# Shaping a minibinder against citrate lyase subunit beta

Our starting design was a 75-residue minibinder, modelled with its first strand lying alongside a strand of bacterial citrate lyase subunit beta. Every structure and binding outcome here was computed, and none was measured.

The target: MKTLNKHRMRRSMLFVPGANAAMVSNAFIYQADALMFDLEDSVILREKDAARRLVYHALQHPLYQEVETIVRVNALDSAYGLADLQAVVRGGADIVRLPKTDTAQDVVDMERENRRH

The starting binder: GEEIRRVEAEFEKTKNGKTYIYKAILTLIFIDDELVKVKILLILTKEQRENDPREEIGDYYKRDGFIVDLRVYYN

Computed backbone of the complex, before any changes:
Amino acid sequence: MKTLNKHRMRRSMLFVPGANAAMVSNAFIYQADALMFDLEDSVILREKDAARRLVYHALQHPLYQEVETIVRVNALDSAYGLADLQAVVRGGADIVRLPKTDTAQDVVDMERENRRH
Amino acid sequence: GEEIRRVEAEFEKTKNGKTYIYKAILTLIFIDDELVKVKILLILTKEQRENDPREEIGDYYKRDGFIVDLRVYYN
Repeated sequence: MKTLNKHRMRRSMLFVPGANAAMVSNAFIYQADALMFDLEDSVILREKDAARRLVYHALQHPLYQEVETIVRVNALDSAYGLADLQAVVRGGADIVRLPKTDTAQDVVDMERENRRH
Repeated sequence: GEEIRRVEAEFEKTKNGKTYIYKAILTLIFIDDELVKVKILLILTKEQRENDPREEIGDYYKRDGFIVDLRVYYN
């Protein structure tokens, strides 16, 4: 069981491109308050599947249980986002960061149903 | 069979050079190891509700037939 104090203060966060195997494998060394692994904008399309697997395995490393882990996944409506989300959650990340979507109207209609009556 | 997983999530939005973080709980529902549904429970602070509630959040939630349930909870 993890003891999580991450919500109190994030004084430092190390950004880790998910396709950079050296950083992904060694990020715990830097003793940041949180690590953010990125599968989105820092990763080219050809490397997105490999980055997902690298981050999945890194998240299971015992030393990453001692630090807050955040993973930014690709958009859920992209070709990669649902696979990213599955891997990150099953890998044990503490927080998933979701990128912006481009379509507001589809969601707004769903959100407002209850309060109009 | 069915497996259910929950995880904390953050939505980041930048507006006028200022970054806003919206918190949520995602519920992932798997059937036979296949992810079939993601439910999103958005948790807004009072300030977030008053300043940029649902229009801003709509930008984060594009739906196909897969992600079906967006709910908002006011803290």

Binder E8 and E10 paired the strands through backbone hydrogen bonds to target V96 and L98, while V7 and F11 supplied nonpolar contact. On the binder's second strand, L28 and F30 leaned against a target helix bearing L85, Q86, V89 and R90. Salt bridges joined binder E3 and D33 to target R90, and binder E10 and E12 to target R97.

Each trial made swaps in the incumbent, the best binder so far.

## Trial 1: E3W and E12Y

Both glutamates sat on the first strand, bridging to target R90 and R97 respectively. Consider their aromatic replacements, which together worsened predicted binding.

The binder shifted, with W3 resting on target R90 and Y12 hydrogen-bonding to target R97. Losing both salt bridges at once, or accommodating two bulky rings, may have outweighed those contacts. The starting design stayed.

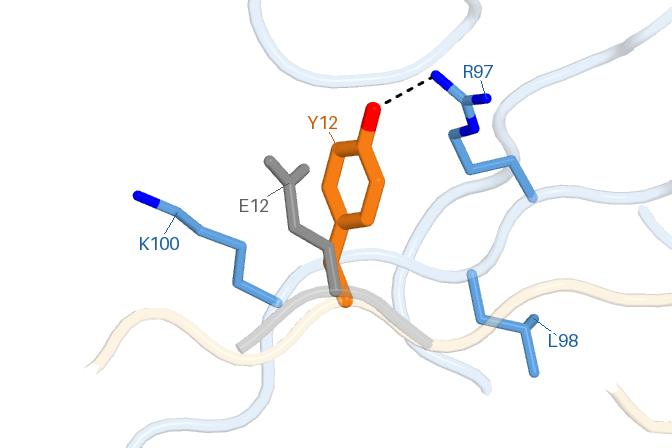
E12Y near target R97, L98 and K100, with the old binder overlaid on the new pose, the old side chain gray, the new one orange and target residues blue. Throughout, dashed lines are the polar contacts of just the one model drawn; only those that persist from model to model count as bonds in the text.

## Trial 2: K23R and R63Q

Binder K23, on the second strand, lay near the like charge of target R10, while R63, on the second helix, had no lasting contact. When evaluated, this variant was predicted to bind about as strongly as the incumbent, which stayed.

In a shifted pose, Q63 hydrogen-bonded to the backbone of target L76 and touched target D77 and L82. R23 now neighbored target R8, apparently trading one repulsion for another.

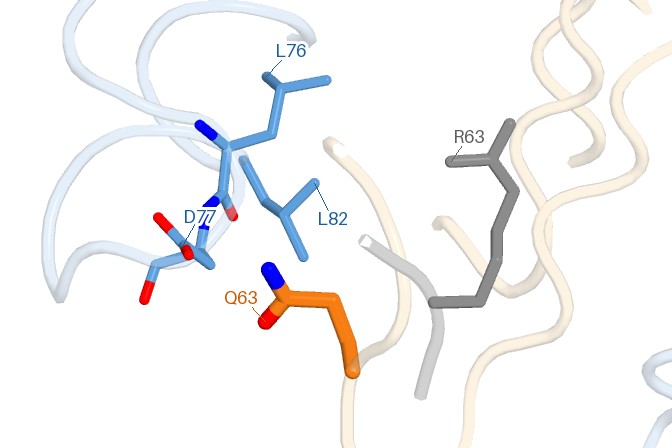
R63Q near target L76, D77 and L82, with the old binder overlaid on the new pose.

## Trial 3: F30Q and G58T

Binder F30 lay against target Q86 and R90, and G58, on the second helix, grazed target A104 and V107. The prediction was much weaker binding, so neither swap was kept.

No reliable pose emerged. Removing the ring may have cost support against the target helix, or threonine may have crowded a space suited to glycine.

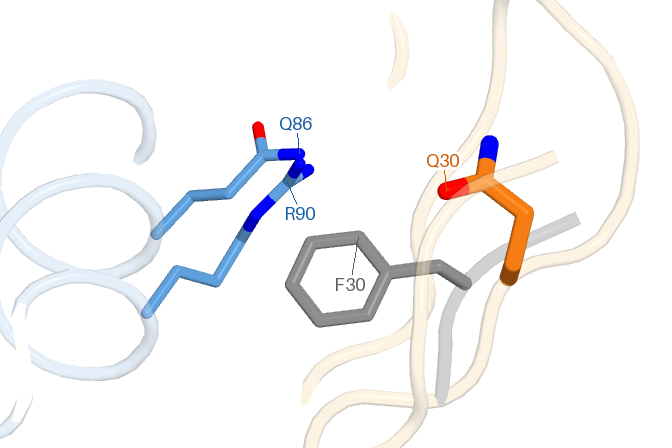
F30Q with target Q86 and R90.

## Trial 4: I21W and Y60H

Binder I21, on the second strand, only brushed target R97, and Y60, on the second helix, skimmed target L98, P99 and T101. Introducing these swaps increased predicted affinity, and both entered the incumbent.

The pose shifted and W21 settled against target R97, which lost its salt bridge to binder E12. H60 hardly reached the target. A broad aromatic face suits arginine's flat, charged end, a plausible source of the gain, although neither swap was tested alone.

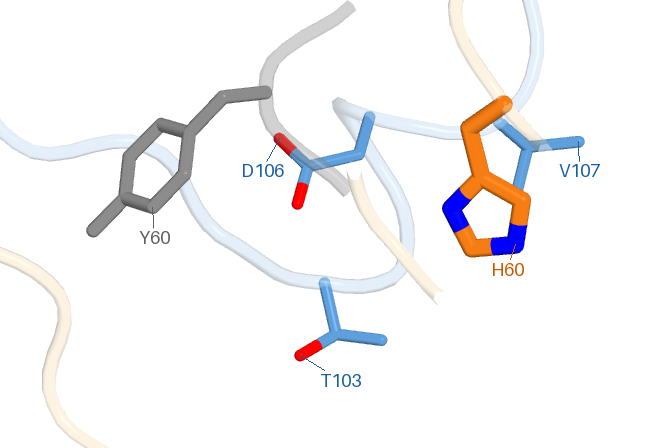
Y60H with target T103, D106 and V107, with the old binder overlaid on the new pose.

## Trial 5: F11Y and I57R

Binder F11 rested on target L98, while I57, on the second helix, had no regular partner. Assessed for binding, the variant was predicted to roughly match the incumbent and was set aside.

Despite a shift in pose, Y11 kept the same contact and R57 found none. Either ring seemed able to cover the target leucine.

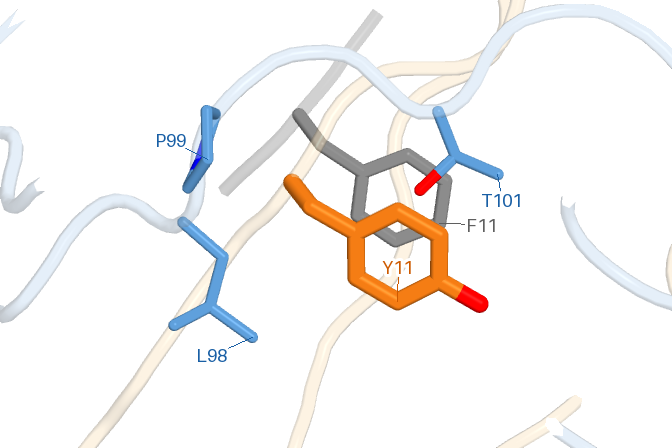
F11Y with target L98, P99 and T101.

## Trial 6: E8K and D64L

Binder E8 touched target I95 and paired with the backbone of target V96. D64, on the second helix, made no lasting contact. This pair of swaps improved predicted binding, and both were carried forward.

K8 preserved the glutamate's contacts, while L64 reached target loop residues L76 and D77. As the pose shifted, binder E12 gained a backbone hydrogen bond to target L98. Leucine probably suited this partly greasy, partly acidic loop better than aspartate, though K8 may also have contributed.

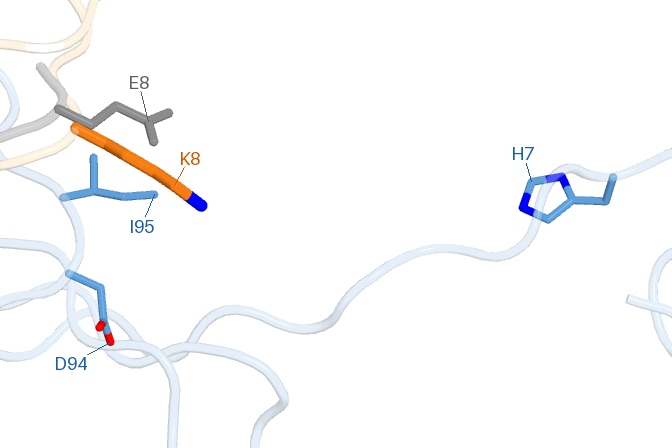
E8K with target H7, D94 and I95.

## Trial 7: R5S and K13I

On the binder's first strand, R5 lay against target V89 and R90, and K13 grazed target T101 and D102. On evaluation, predicted binding was about level, and the incumbent stayed.

S5 retained only target V89, and I13 remained peripheral. A few neighboring contacts also slipped, suggesting that this region had some tolerance.

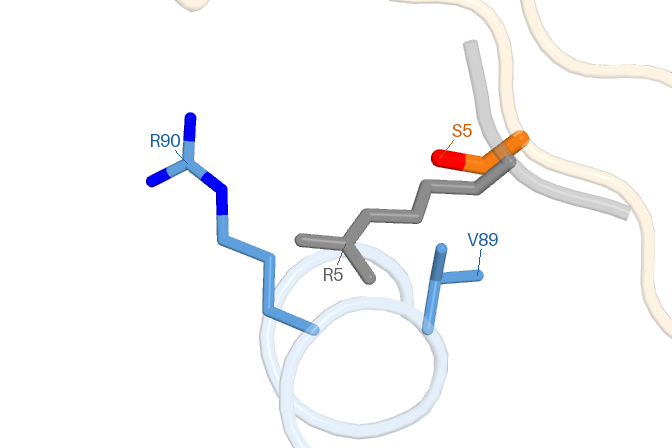
R5S with target V89 and R90.

## Trial 8: H60K and L64S

Both of these binder helix residues touched target D77, and L64 also met target L76. The computed verdict was weakened binding, so the incumbent held.

In the shifted pose, K60 formed a salt bridge with target D77, but S64 lost hold of the loop. The new charge pair may have been too little compensation for losing the leucine and the ring.

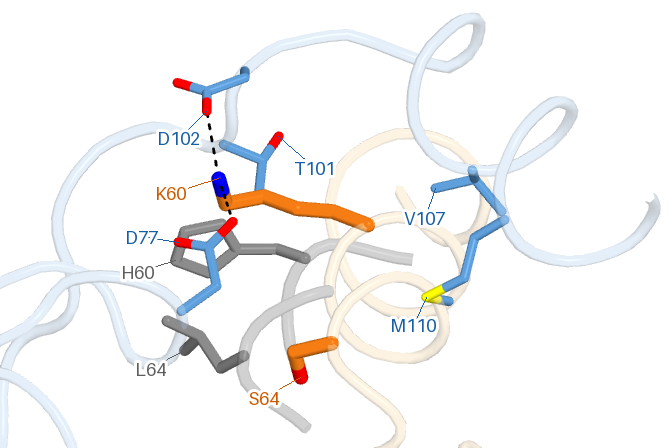
H60K and L64S with target D77, T101, D102, V107 and M110, with the old binder overlaid on the new pose.

## Trial 9: E3Q and T14N

Binder E3 bridged to target R90, while T14, far along the same strand, just reached target K100. Introducing the two amides left predicted affinity essentially unchanged, and neither was kept.

The binder moved, Q3 disengaged, and N14 settled against target K100. The salt bridge was apparently dispensable, or the new contact offset its loss.

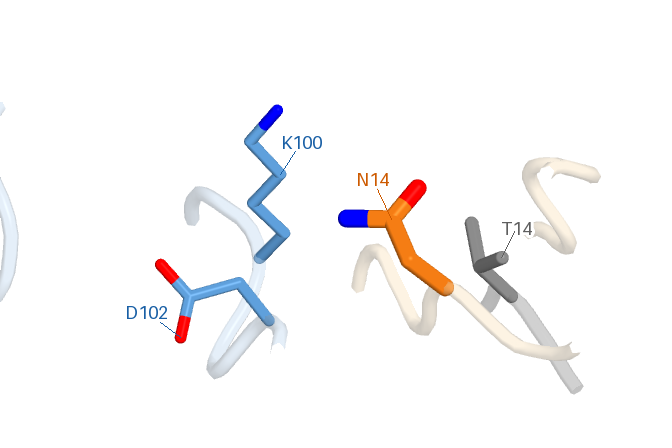
T14N with target K100 and D102.

## Trial 10: R5E and V7I

Binder R5 touched target V89 and R90, and V7 nestled among target V89, I95 and V96. In modelled binding, the variant came out about equal to the incumbent, which remained.

I7 extended its reach to target A93 and D94, while E5 lost contact with target R90 despite their opposite charges. There seemed to be room for a slightly larger side chain at position 7.

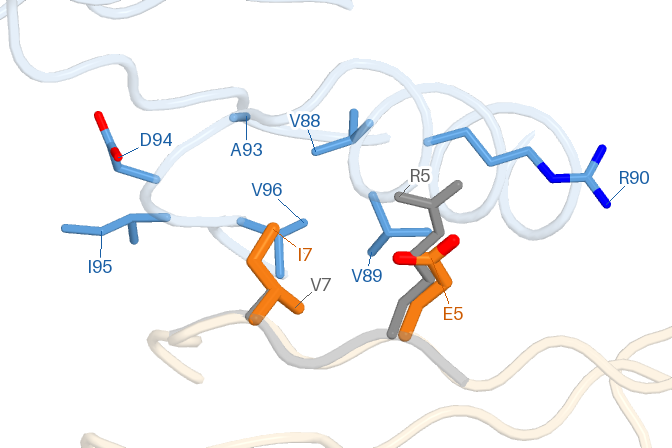
V7I and R5E with target residues including V89, R90, A93, D94, I95 and V96.

## Trial 11: K15G and R63A

Neither K15, on the binder's first strand, nor R63, on its second helix, held a steady target contact. Trimming both made little difference to predicted binding, and the incumbent stayed.

The pose moved, but neither replacement engaged the target, suggesting that these long side chains had contributed little.

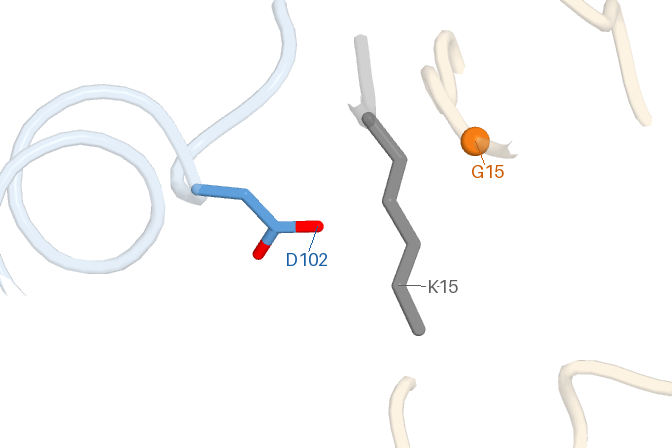
K15G with target D102.

## Trial 12: K15R and R63F

The same two binder residues, still without steady partners, now became arginine and phenylalanine. Once evaluated, this binder was predicted to bind far more weakly than the incumbent and was dropped.

Neither new side chain engaged the target, so their contacts did not explain the loss. The effect may have been indirect: the pose shifted, breaking hydrogen bonds from binder E12 and D33 to target L98 and Q86.

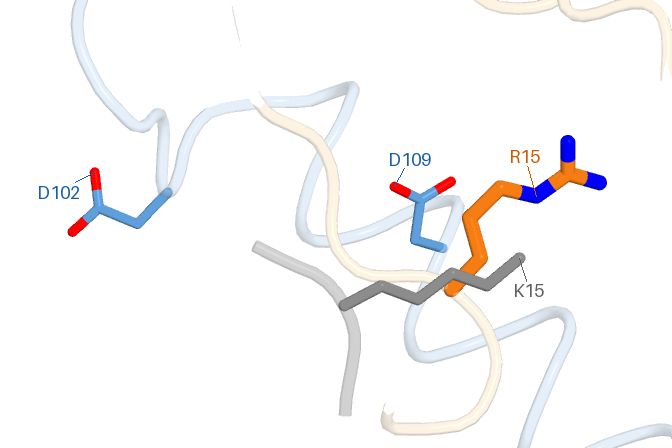
K15R with target D102 and D109.

## Trial 13: V7W and L26Y

Binder V7 sat among target V89, I95 and V96, while L26, on the second strand, lightly touched target V96 and L98. The prediction was sharply weakened binding, and the incumbent stood.

The variant could not be placed with confidence. Large rings may have overfilled the space by the target's helix and strand, though either swap could have been responsible.

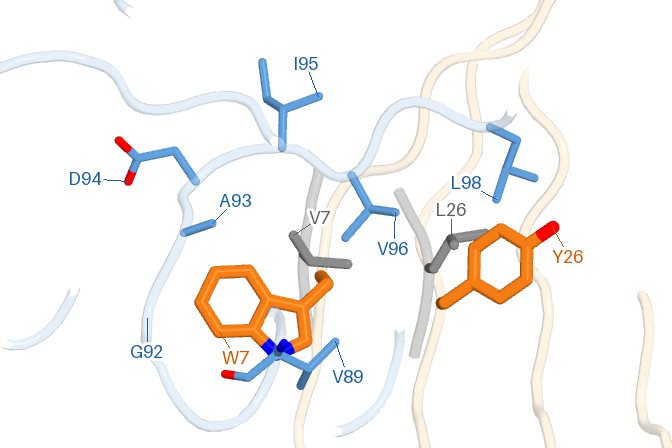
V7W and L26Y with target residues including V89, A93, I95, V96 and L98.

## Trial 14: V7I and H60Y

Binder V7 still touched target V89, I95 and V96, and H60 leaned on target D77. Introducing isoleucine and restoring the original tyrosine raised predicted affinity, giving a new incumbent.

I7 again added target A93 and D94. Y60 now lay against target L76 and D77, hydrogen-bonding to both backbones and to the aspartate side chain. Since V7I had been neutral alongside R5E, the tyrosine seemed the likelier contributor, though no variant isolated it.

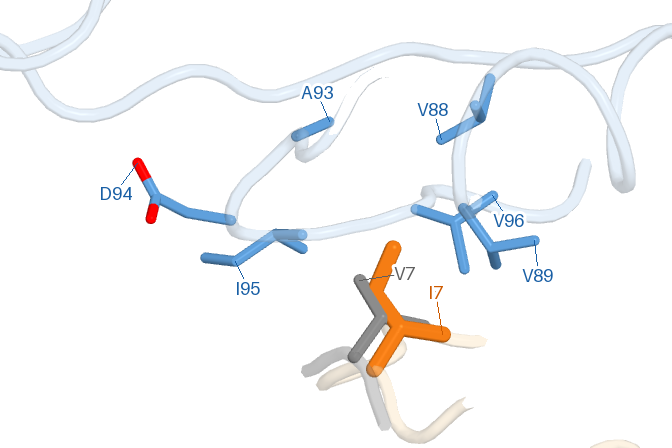
V7I with target V88, V89, A93, D94, I95 and V96.

## Trial 15: E3K and L28N

Binder E3 paired with target R90, and L28 covered target L85 and V89. When binding was assessed, the variant was predicted to fall far below the incumbent and was discarded.

K3 made no lasting contact, N28 lost target L85, and binder E12 lost its backbone bond to target L98. Because E3Q had been tolerated, a polar asparagine on the hydrophobic helix face was the likelier problem, although charge reversal near target R90 could have added to it.

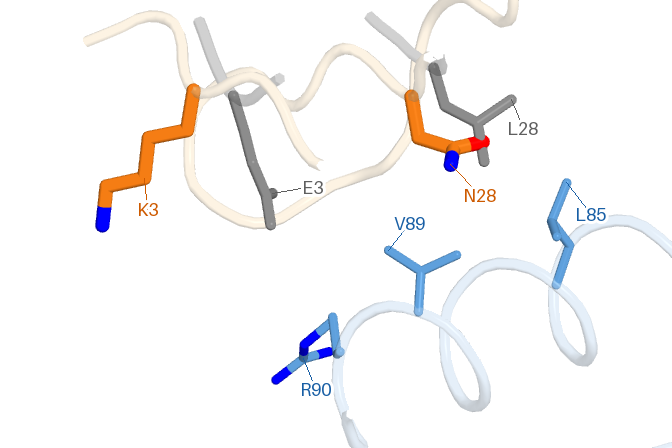
L28N and E3K with target L85, V89 and R90.

## Trial 16: Y60F and F66Y

Binder Y60 hydrogen-bonded to target L76 and D77, while F66, in a binder loop, touched target L82. Exchanging the two ring types left predicted binding about the same, and the incumbent was retained.

F60 lost the hydrogen bonds but stayed against the loop and reached target T101. Y66 loosened from target L82 as binder L35 moved in. The ring at position 60 may therefore have mattered more than its hydroxyl.

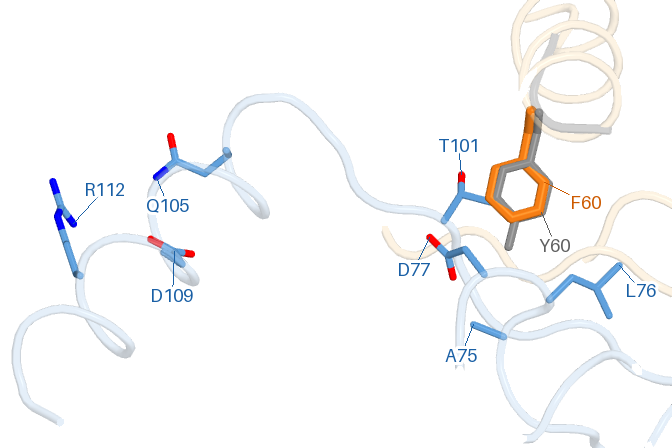
Y60F with target residues including A75, L76, D77 and T101.

## The resulting design

The best design overall came from trial 14: GEEIRRIKAEFEKTKNGKTYWYKAILTLIFIDDELVKVKILLILTKEQRENDPREEIGDYYKRLGFIVDLRVYYN

It differed from the start by V7I, E8K, I21W and D64L. Its predicted binding was far better, and its interface was modelled with confidence.

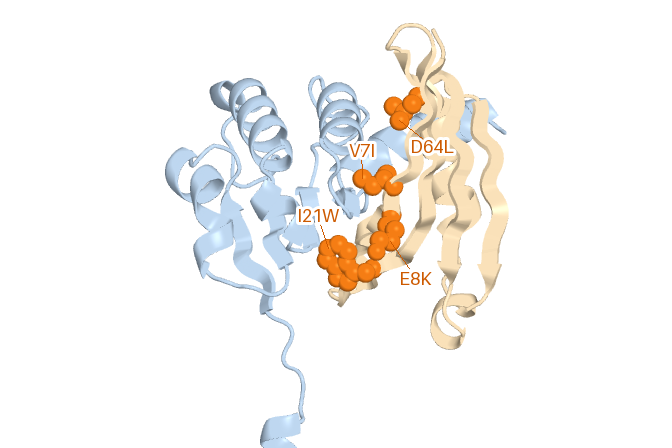
The whole final complex, with the target pale blue, the binder pale orange and the side chains that differ from the start as orange spheres.

## What this target wanted

The predictions favored a binder strand paired with target V96 and L98 through the backbones of positions 8, 10 and 12. Around it, they favored a modest branched side chain at 7, an aromatic ring at 11, and tryptophan at 21 joining E10 against target R97.

The target helix was best served by nonpolar binder residues L28 and F30, with D33 and the more replaceable E3 bridging to target R90. The target loop at L76 and D77 suited tyrosine or phenylalanine at binder position 60 and leucine at 64.

Because swaps came in pairs, the warnings remained inferences. The predictions disfavored variants with polar replacements at binder positions 28, 30 or 64, bulky rings at 7 and 26 or at 3 and 12, and phenylalanine at 63 combined with arginine at 15. Overall, they favored intact strand pairing flanked by snug nonpolar contact.